Designing a minibinder against a Stenotrophomonas DUF4123 protein

The target is a DUF4123 domain-containing protein from Stenotrophomonas, and the sequence used may be one domain of it. Its site combines strands, helices and loops, with leucine-rich patches bordered by arginines and glutamines.

Target sequence: MIAYVILDAAVRPDTPEALLRLAPPASYRSLFLGTPDATASTSGPWLLAPADAPQLAQWLAEVERQHPNGITLLTSMRPFETVFAHLQRLLTLRLPGGGAGLLRYYDPRVMEQLHRVLTAEQRHALFAPFTGWRTCRGQYLPE

Starting binder, 66 residues: MRVFPLESPAVGTIRVDLDDPDQAAALKHMVRPRAGEDDYIEVTVEANGKSYRVEISPDGVRVTEL

Predicted structure:
């Protein structure tokens, strides 16, 4: 079982600089990377794998204390690339009329309401690669 | 029921009930425009044979029957 974190960098503008200092490049990636939103990565969601980066894990505990609505705690049996691809696909919405949008599941306040709106089948699809999904506002899978 | 549909390739059509005040209020936080666009979405949706203009902004969600 592997621990992952989604960090909403909007709560910590220094996130890109901190990650360069604290963690190997393989242990983090912006969920906007390779999308049209990549230029907003400094204030967007990041997927982090702190298990092999103890300085990153320590920093994340501090961020969680200061900004609990910026942190999502995940567990999965799946590797980083699989979790990343799943979470990146979740960002994309098509609006009525055909416009594009972003689903803000990485905000715990949004996730709380999103979970209530989704059907059981949709929750199953959302949570498919995960064994745990926890925020300051709720626990959506048993640990 | 007046549904605002969000089409997700990962989970399918997410159906936000505009007649539920909690769901309607949450819509402004659930979705944002892609980068480079204003924080404002205006779309027309169809429900029960009628058309509605739905406006989503940081100030909230406004629904107007057309």

All structures and binding effects here come from computation, not experiment. Each round alters the running best, initially the starting binder, and is compared with it. Substitutions are always in the binder.

Round 1. V16I alters a strand residue that grazes target Val117, and R34A removes a loop arginine that forms a salt bridge with target Asp37 and lies against Ala100, Gly101 and Leu102. Predicted affinity is essentially unchanged, and neither is kept. Ile16 stays peripheral, while Ala34 only brushes Asp37 and Ala100, suggesting that the salt bridge is dispensable.

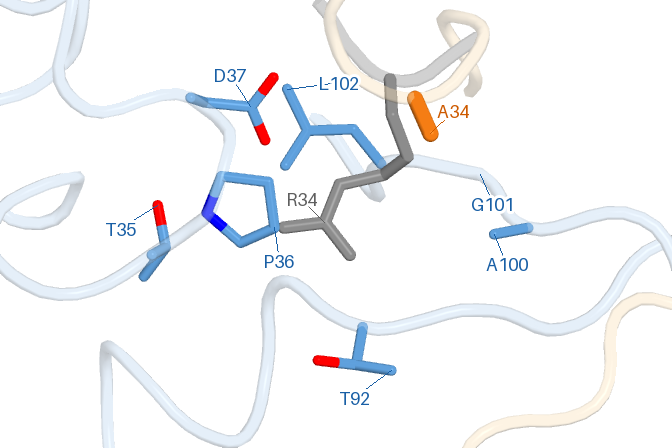
R34A near target Asp37, Ala100, Gly101 and Leu102, with the old side chain gray, the new one orange and target residues blue. Throughout, dashed lines are the polar contacts of just the one model drawn; the description keeps to bonds found in a majority of the models.

Round 2. F4L, T13L, I14T and R34N come together. Binder Phe4 rests on target Pro96, the Thr13 backbone hydrogen-bonds to target Gln122, Ile14 contacts target Leu114 and Leu118, and Arg34 pairs with target Asp37. Predicted binding is far weaker, and the set is dropped. No reliable pose emerges. Placing polar threonine against leucines is a plausible cause, but is not tested alone.

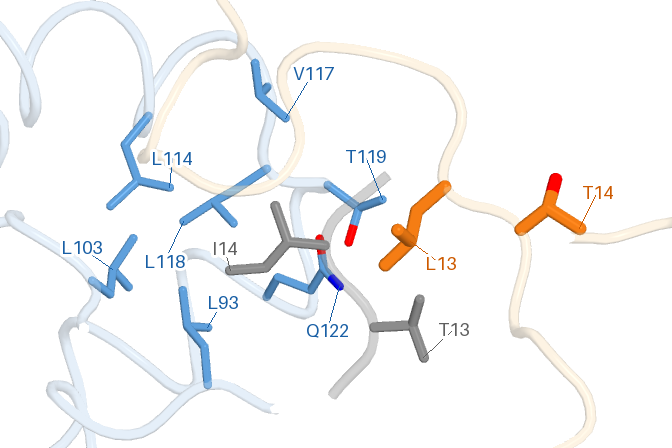
I14T and T13L laid onto the earlier design's pose, near target Leu114, Leu118 and Gln122.

Round 3. D22E lengthens a helix residue that only skims target Arg116. Predicted affinity holds level, so Asp22 stays. Glu22 reaches far enough to form a salt bridge with Arg116, but a charge pair at the rim may gain little over contact with water.

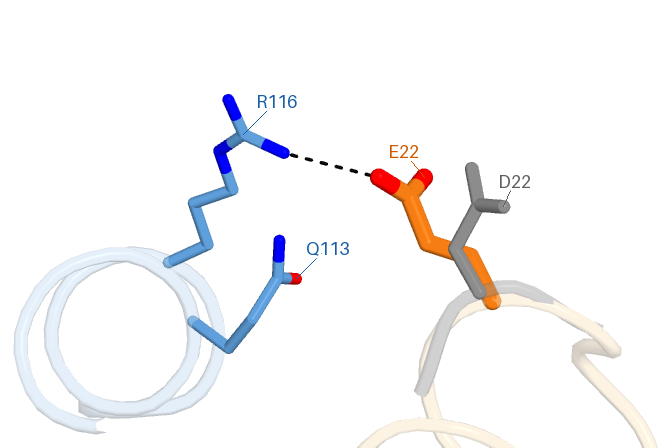
D22E beside target Gln113 and Arg116.

Round 4. This round combines E7Q, T13E, M30F and R32Q. Binder Glu7, Met30 and Arg32 pair backbones with target Arg94, Arg104 and Leu102, respectively, and the Thr13 backbone bonds to target Gln122. Met30 also touches target Val110 and Gln113. The variant is predicted to bind about as tightly and is not adopted. Positions 7 and 13 keep their bonds, while 30 and 32 lose theirs. Phe30 extends to target Leu114 and Val117, so added hydrophobic contact may offset the lost pairing.

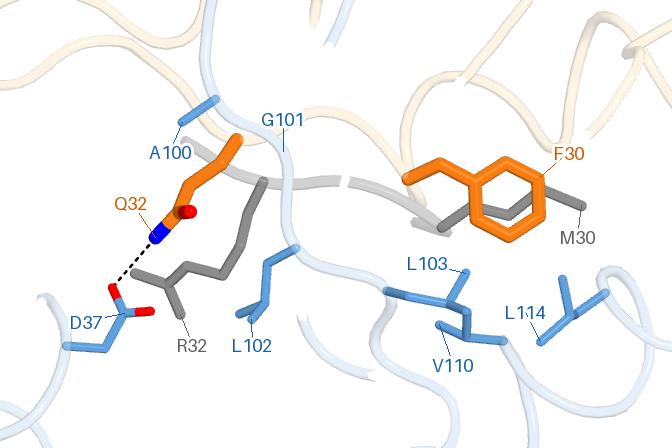
M30F and R32Q near target Leu102, Leu103, Val110 and Leu114.

Round 5. R32S shortens a strand residue lying along target Arg104, and I41L reshapes one touching target Leu95. Predicted affinity decreases, and both are discarded. Ser32 keeps the backbone pairing and removes a like-charge approach, Leu41 still meets Leu95, and binder Arg34 loses contact with target Leu102. Looser packing could be responsible, through either substitution.

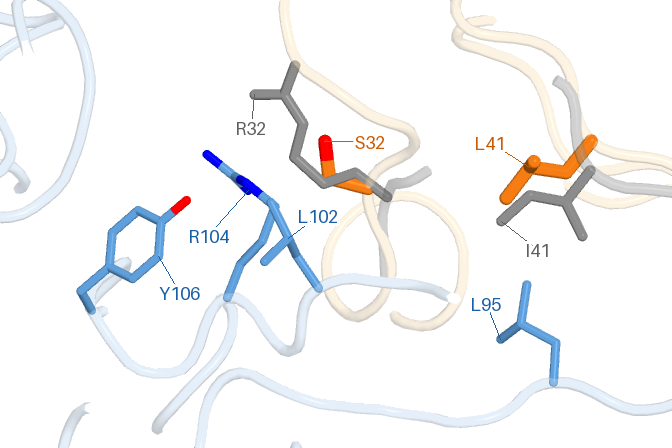
R32S and I41L with target Leu95, Leu102, Arg104 and Tyr106.

Round 6. P5K replaces a proline resting on target Pro96, while D22E again alters the residue near target Arg116. Predicted binding is much the same, and the running best stands. The Glu22 salt bridge returns, and Lys5 only brushes target residues 94 to 96. The proline contact appears expendable.

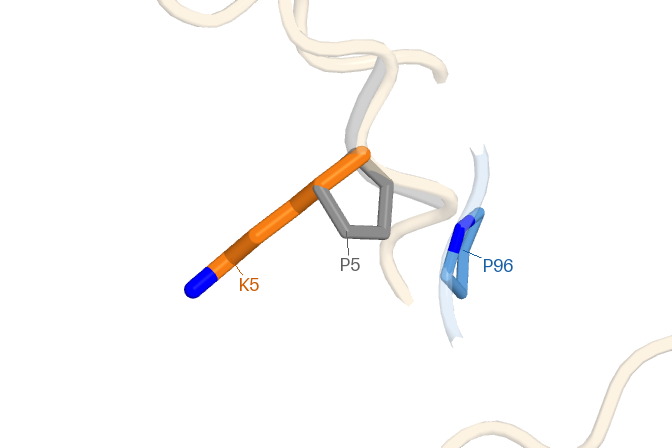
P5K beside target Pro96.

Round 7. The substitutions are P5R, Q23F, H29R and S51R. Binder Pro5 touches target Pro96, Gln23 touches target Val117, the His29 backbone bonds to target Arg104, and Ser51 has no lasting contact. The set is expected to reduce affinity and is rejected. Arg5 makes only glancing contact, and Phe23 and Arg51 make no steady contact. Arg29 keeps its backbone bond but approaches target Arg109, so repulsion may contribute, as may the lost Val117 contact.

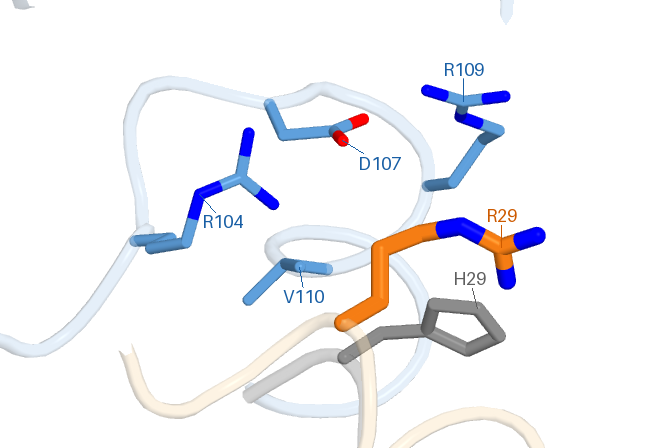
H29R among target Arg104, Asp107, Arg109 and Val110.

Round 8. A26N and H29I alter the binder helix, where Ala26 sits against target Gln113 and His29 bonds to target Arg104. This variant is predicted to bind more weakly and is set aside. Asn26 gains a hydrogen bond to Gln113, and Ile29 reaches target Arg109 and Val110. However, binder Met30 loses Gln113 and binder Ala10 loses target Arg89. The contacts do not clearly explain the result.

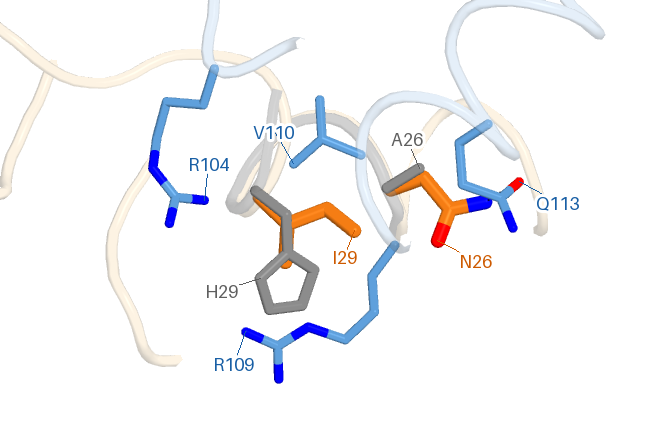
H29I and A26N near target Arg104, Arg109, Val110 and Gln113.

Round 9. L6E puts a carboxylate in place of the first-strand leucine that lies against target Leu93. Predicted affinity decreases sharply, so Leu6 stays. The variant has no dependable pose. The likely reason is that a charge pressed against a hydrophobic surface loses its water without finding a partner.

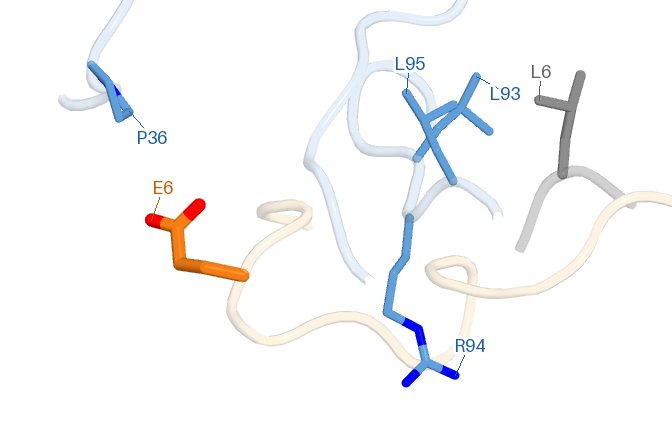
L6E laid onto the earlier design's pose, near target Leu93, Arg94 and Leu95.

Round 10. A35G removes the methyl group from a loop residue that touches target Asp37 and bonds to it through the backbone. This is expected to enhance affinity, and the variant becomes the running best. Gly35 itself makes little contact, but binder Arg34 gains a hydrogen bond to target Thr92 and backbone pairing with target Ala100. Glycine's flexibility probably lets the loop settle more closely, outweighing contacts lost at binder Ala10 and Met30.

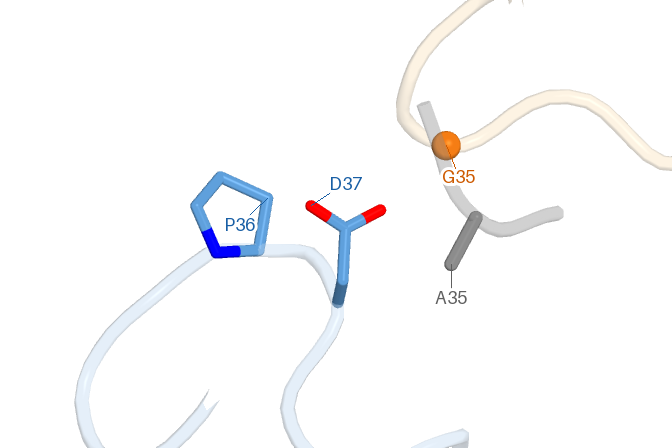
A35G beside target Pro36 and Asp37.

Round 11. F4Y adds a hydroxyl to the ring resting on target Pro96. Predicted binding is much weaker, and Phe4 is retained. Tyr4 only grazes Pro96, binder Pro9 loses target Thr92, and binder Val11 loses target Gln122. The larger, more polar ring may be hard to accommodate without disturbing nearby contacts.

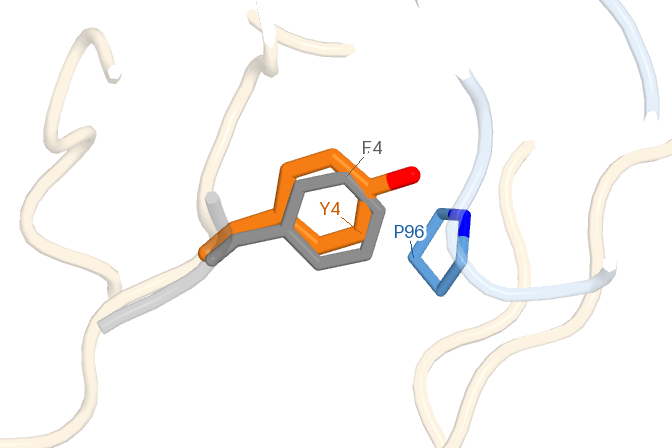
F4Y beside target Pro96.

Round 12. E7T shortens the strand residue that lies along target Arg94 and pairs with its backbone. Predicted affinity hardly moves, and the substitution is not kept. Thr7 gives up the side-chain contact but preserves the backbone bond, which seems to be what matters here.

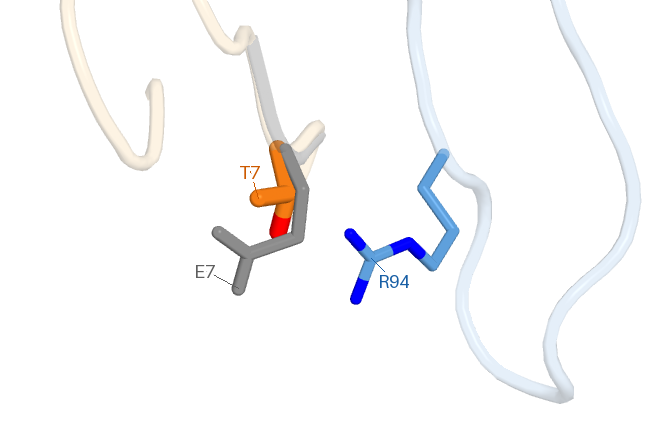
E7T beside target Arg94.

Round 13. E7Q neutralizes the residue alongside target Arg94, and R32E reverses the charge next to target Arg104. The pair is expected to reduce affinity greatly and is dropped. Both backbone pairings survive, and Glu32 even forms a salt bridge with Arg104, so the contacts do not explain the loss. Position 7 tolerates change in rounds 4 and 12, which casts suspicion on R32E without isolating it.

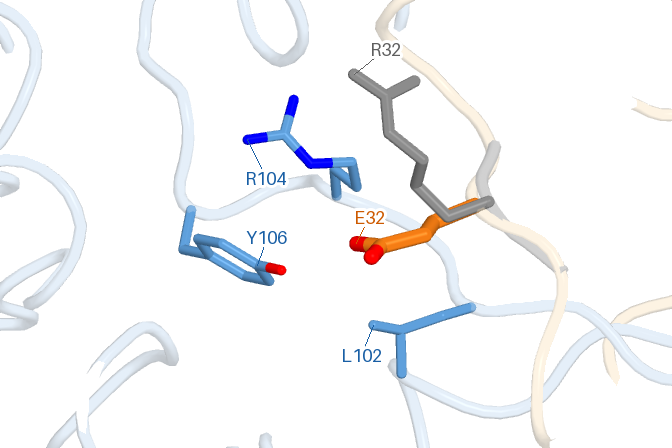
R32E with target Leu102, Arg104 and Tyr106.

Round 14. T13E introduces a charge at the strand position whose backbone bonds to target Gln122. Predicted binding is about equal, and Thr13 remains. Glu13 makes the same bond, consistent with a position that works mainly through its backbone.

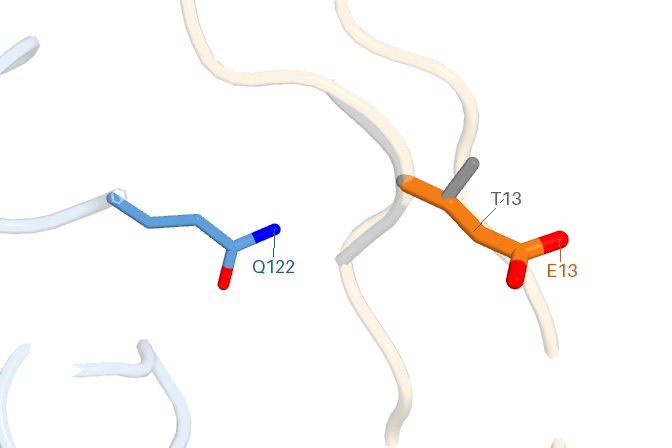
T13E beside target Gln122.

Round 15. A24K and A26S change two helix alanines, the first without steady target contact and the second against target Gln113. Predicted affinity increases, and both join the running best. Lys24 stays off the interface, while Ser26 keeps the Gln113 contact. A small polar group may suit that glutamine, but no new contact explains the gain, and neither substitution can be credited alone.

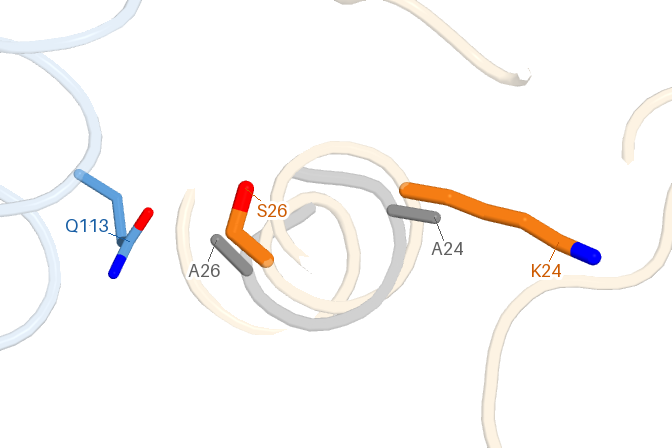
A26S and A24K, with target Gln113.

Round 16. F4Y, V31L, V43E and T44V all fall in binder strands. Phe4 and Val43 rest on target Pro96, Thr44 skims it, and Val31 touches target Leu93. The design is predicted to bind more weakly and is not carried forward. Tyr4 holds Pro96 this time, Glu43 adds a hydrogen bond to the target Gly97 backbone, and Val44 loses contact. Leu31 moves from Leu93 to target Leu95 and Gly101. That shift or the added polarity around Pro96 could be the cost.

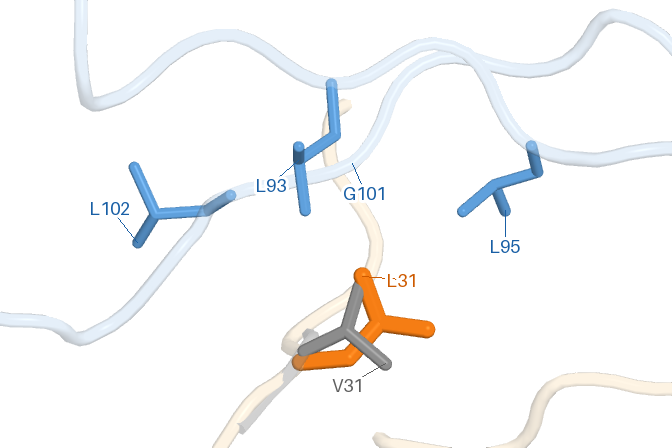
V31L among target Leu93, Leu95, Gly101 and Leu102.

Round 17. F4L, P5K, V16I and R34A are combined. Binder Phe4 and Pro5 touch target Pro96, Val16 grazes target Val117, and Arg34 bonds to target Asp37, Thr92 and Ala100. Predicted binding is stronger, and all four are kept. Leu4 still rests on Pro96, Lys5 and Ile16 are peripheral, and binder His29 gains contact with target Arg109. Ala34 loses the Asp37 and Thr92 bonds but retains backbone pairing with Ala100. Since V16I with R34A is neutral in round 1, the gain may come from the first strand or depend on the substitutions adopted since.

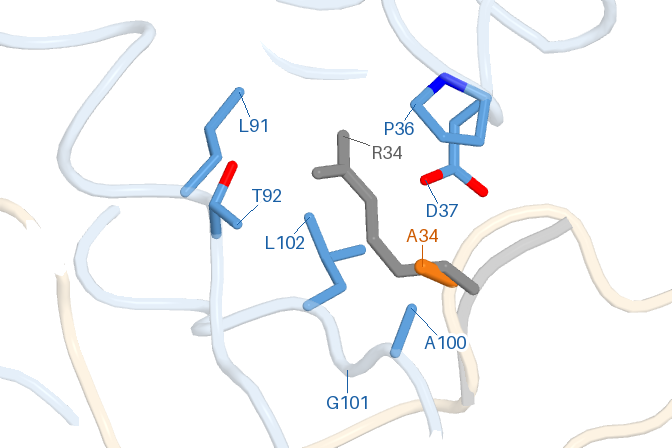
R34A near target Asp37, Thr92, Ala100, Gly101 and Leu102.

The round 17 design is the overall best, carrying F4L, P5K, V16I, A24K, A26S, R34A and A35G. Its interface is modelled with confidence, and it is predicted to bind far more tightly than the starting binder.

Final binder: MRVLKLESPAVGTIRIDLDDPDQKASLKHMVRPAGGEDDYIEVTVEANGKSYRVEISPDGVRVTEL

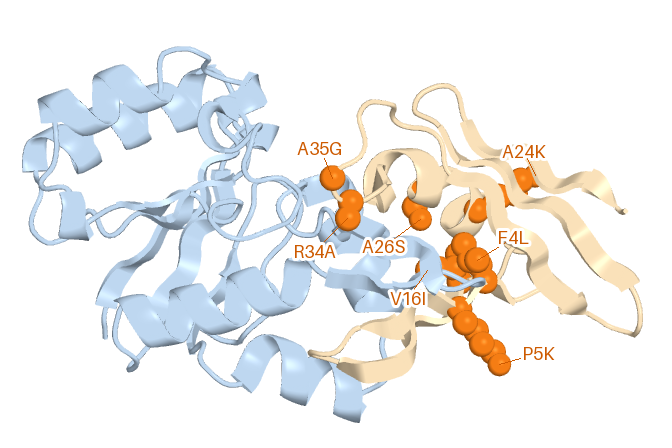
The whole final complex, with the target pale blue, the binder pale orange and side chains that differ from the start as orange spheres.

The predictions favor a binder that combines backbone hydrogen bonds with hydrophobic cover. Binder positions 7, 30, 32 and 34 pair with the backbone of target Arg94, Arg104, Leu102 and Ala100, while the backbone at 11 and 13 bonds to target Gln122. The clearest side-chain preference is for a nonpolar residue at binder position 6, against target Leu93. The best design also keeps nonpolar residues at 4 and 43 on target Pro96, at 14 on target Leu114 and Leu118, at 30 on target Val110, at 31 on target Leu93 and at 41 on target Leu95.

Glycine is favored at binder position 35, small residues suit 26 and 34, and 5, 7, 13 and 22 tolerate the changes seen in the neutral rounds. The predictions argue against glutamate at 6 and tyrosine at 4. Less certainly, because the evidence comes from combined substitutions, they argue against threonine at 14, serine or glutamate at 32, and replacing His29. Added salt bridges to the target's arginines bring no predicted gain in these rounds.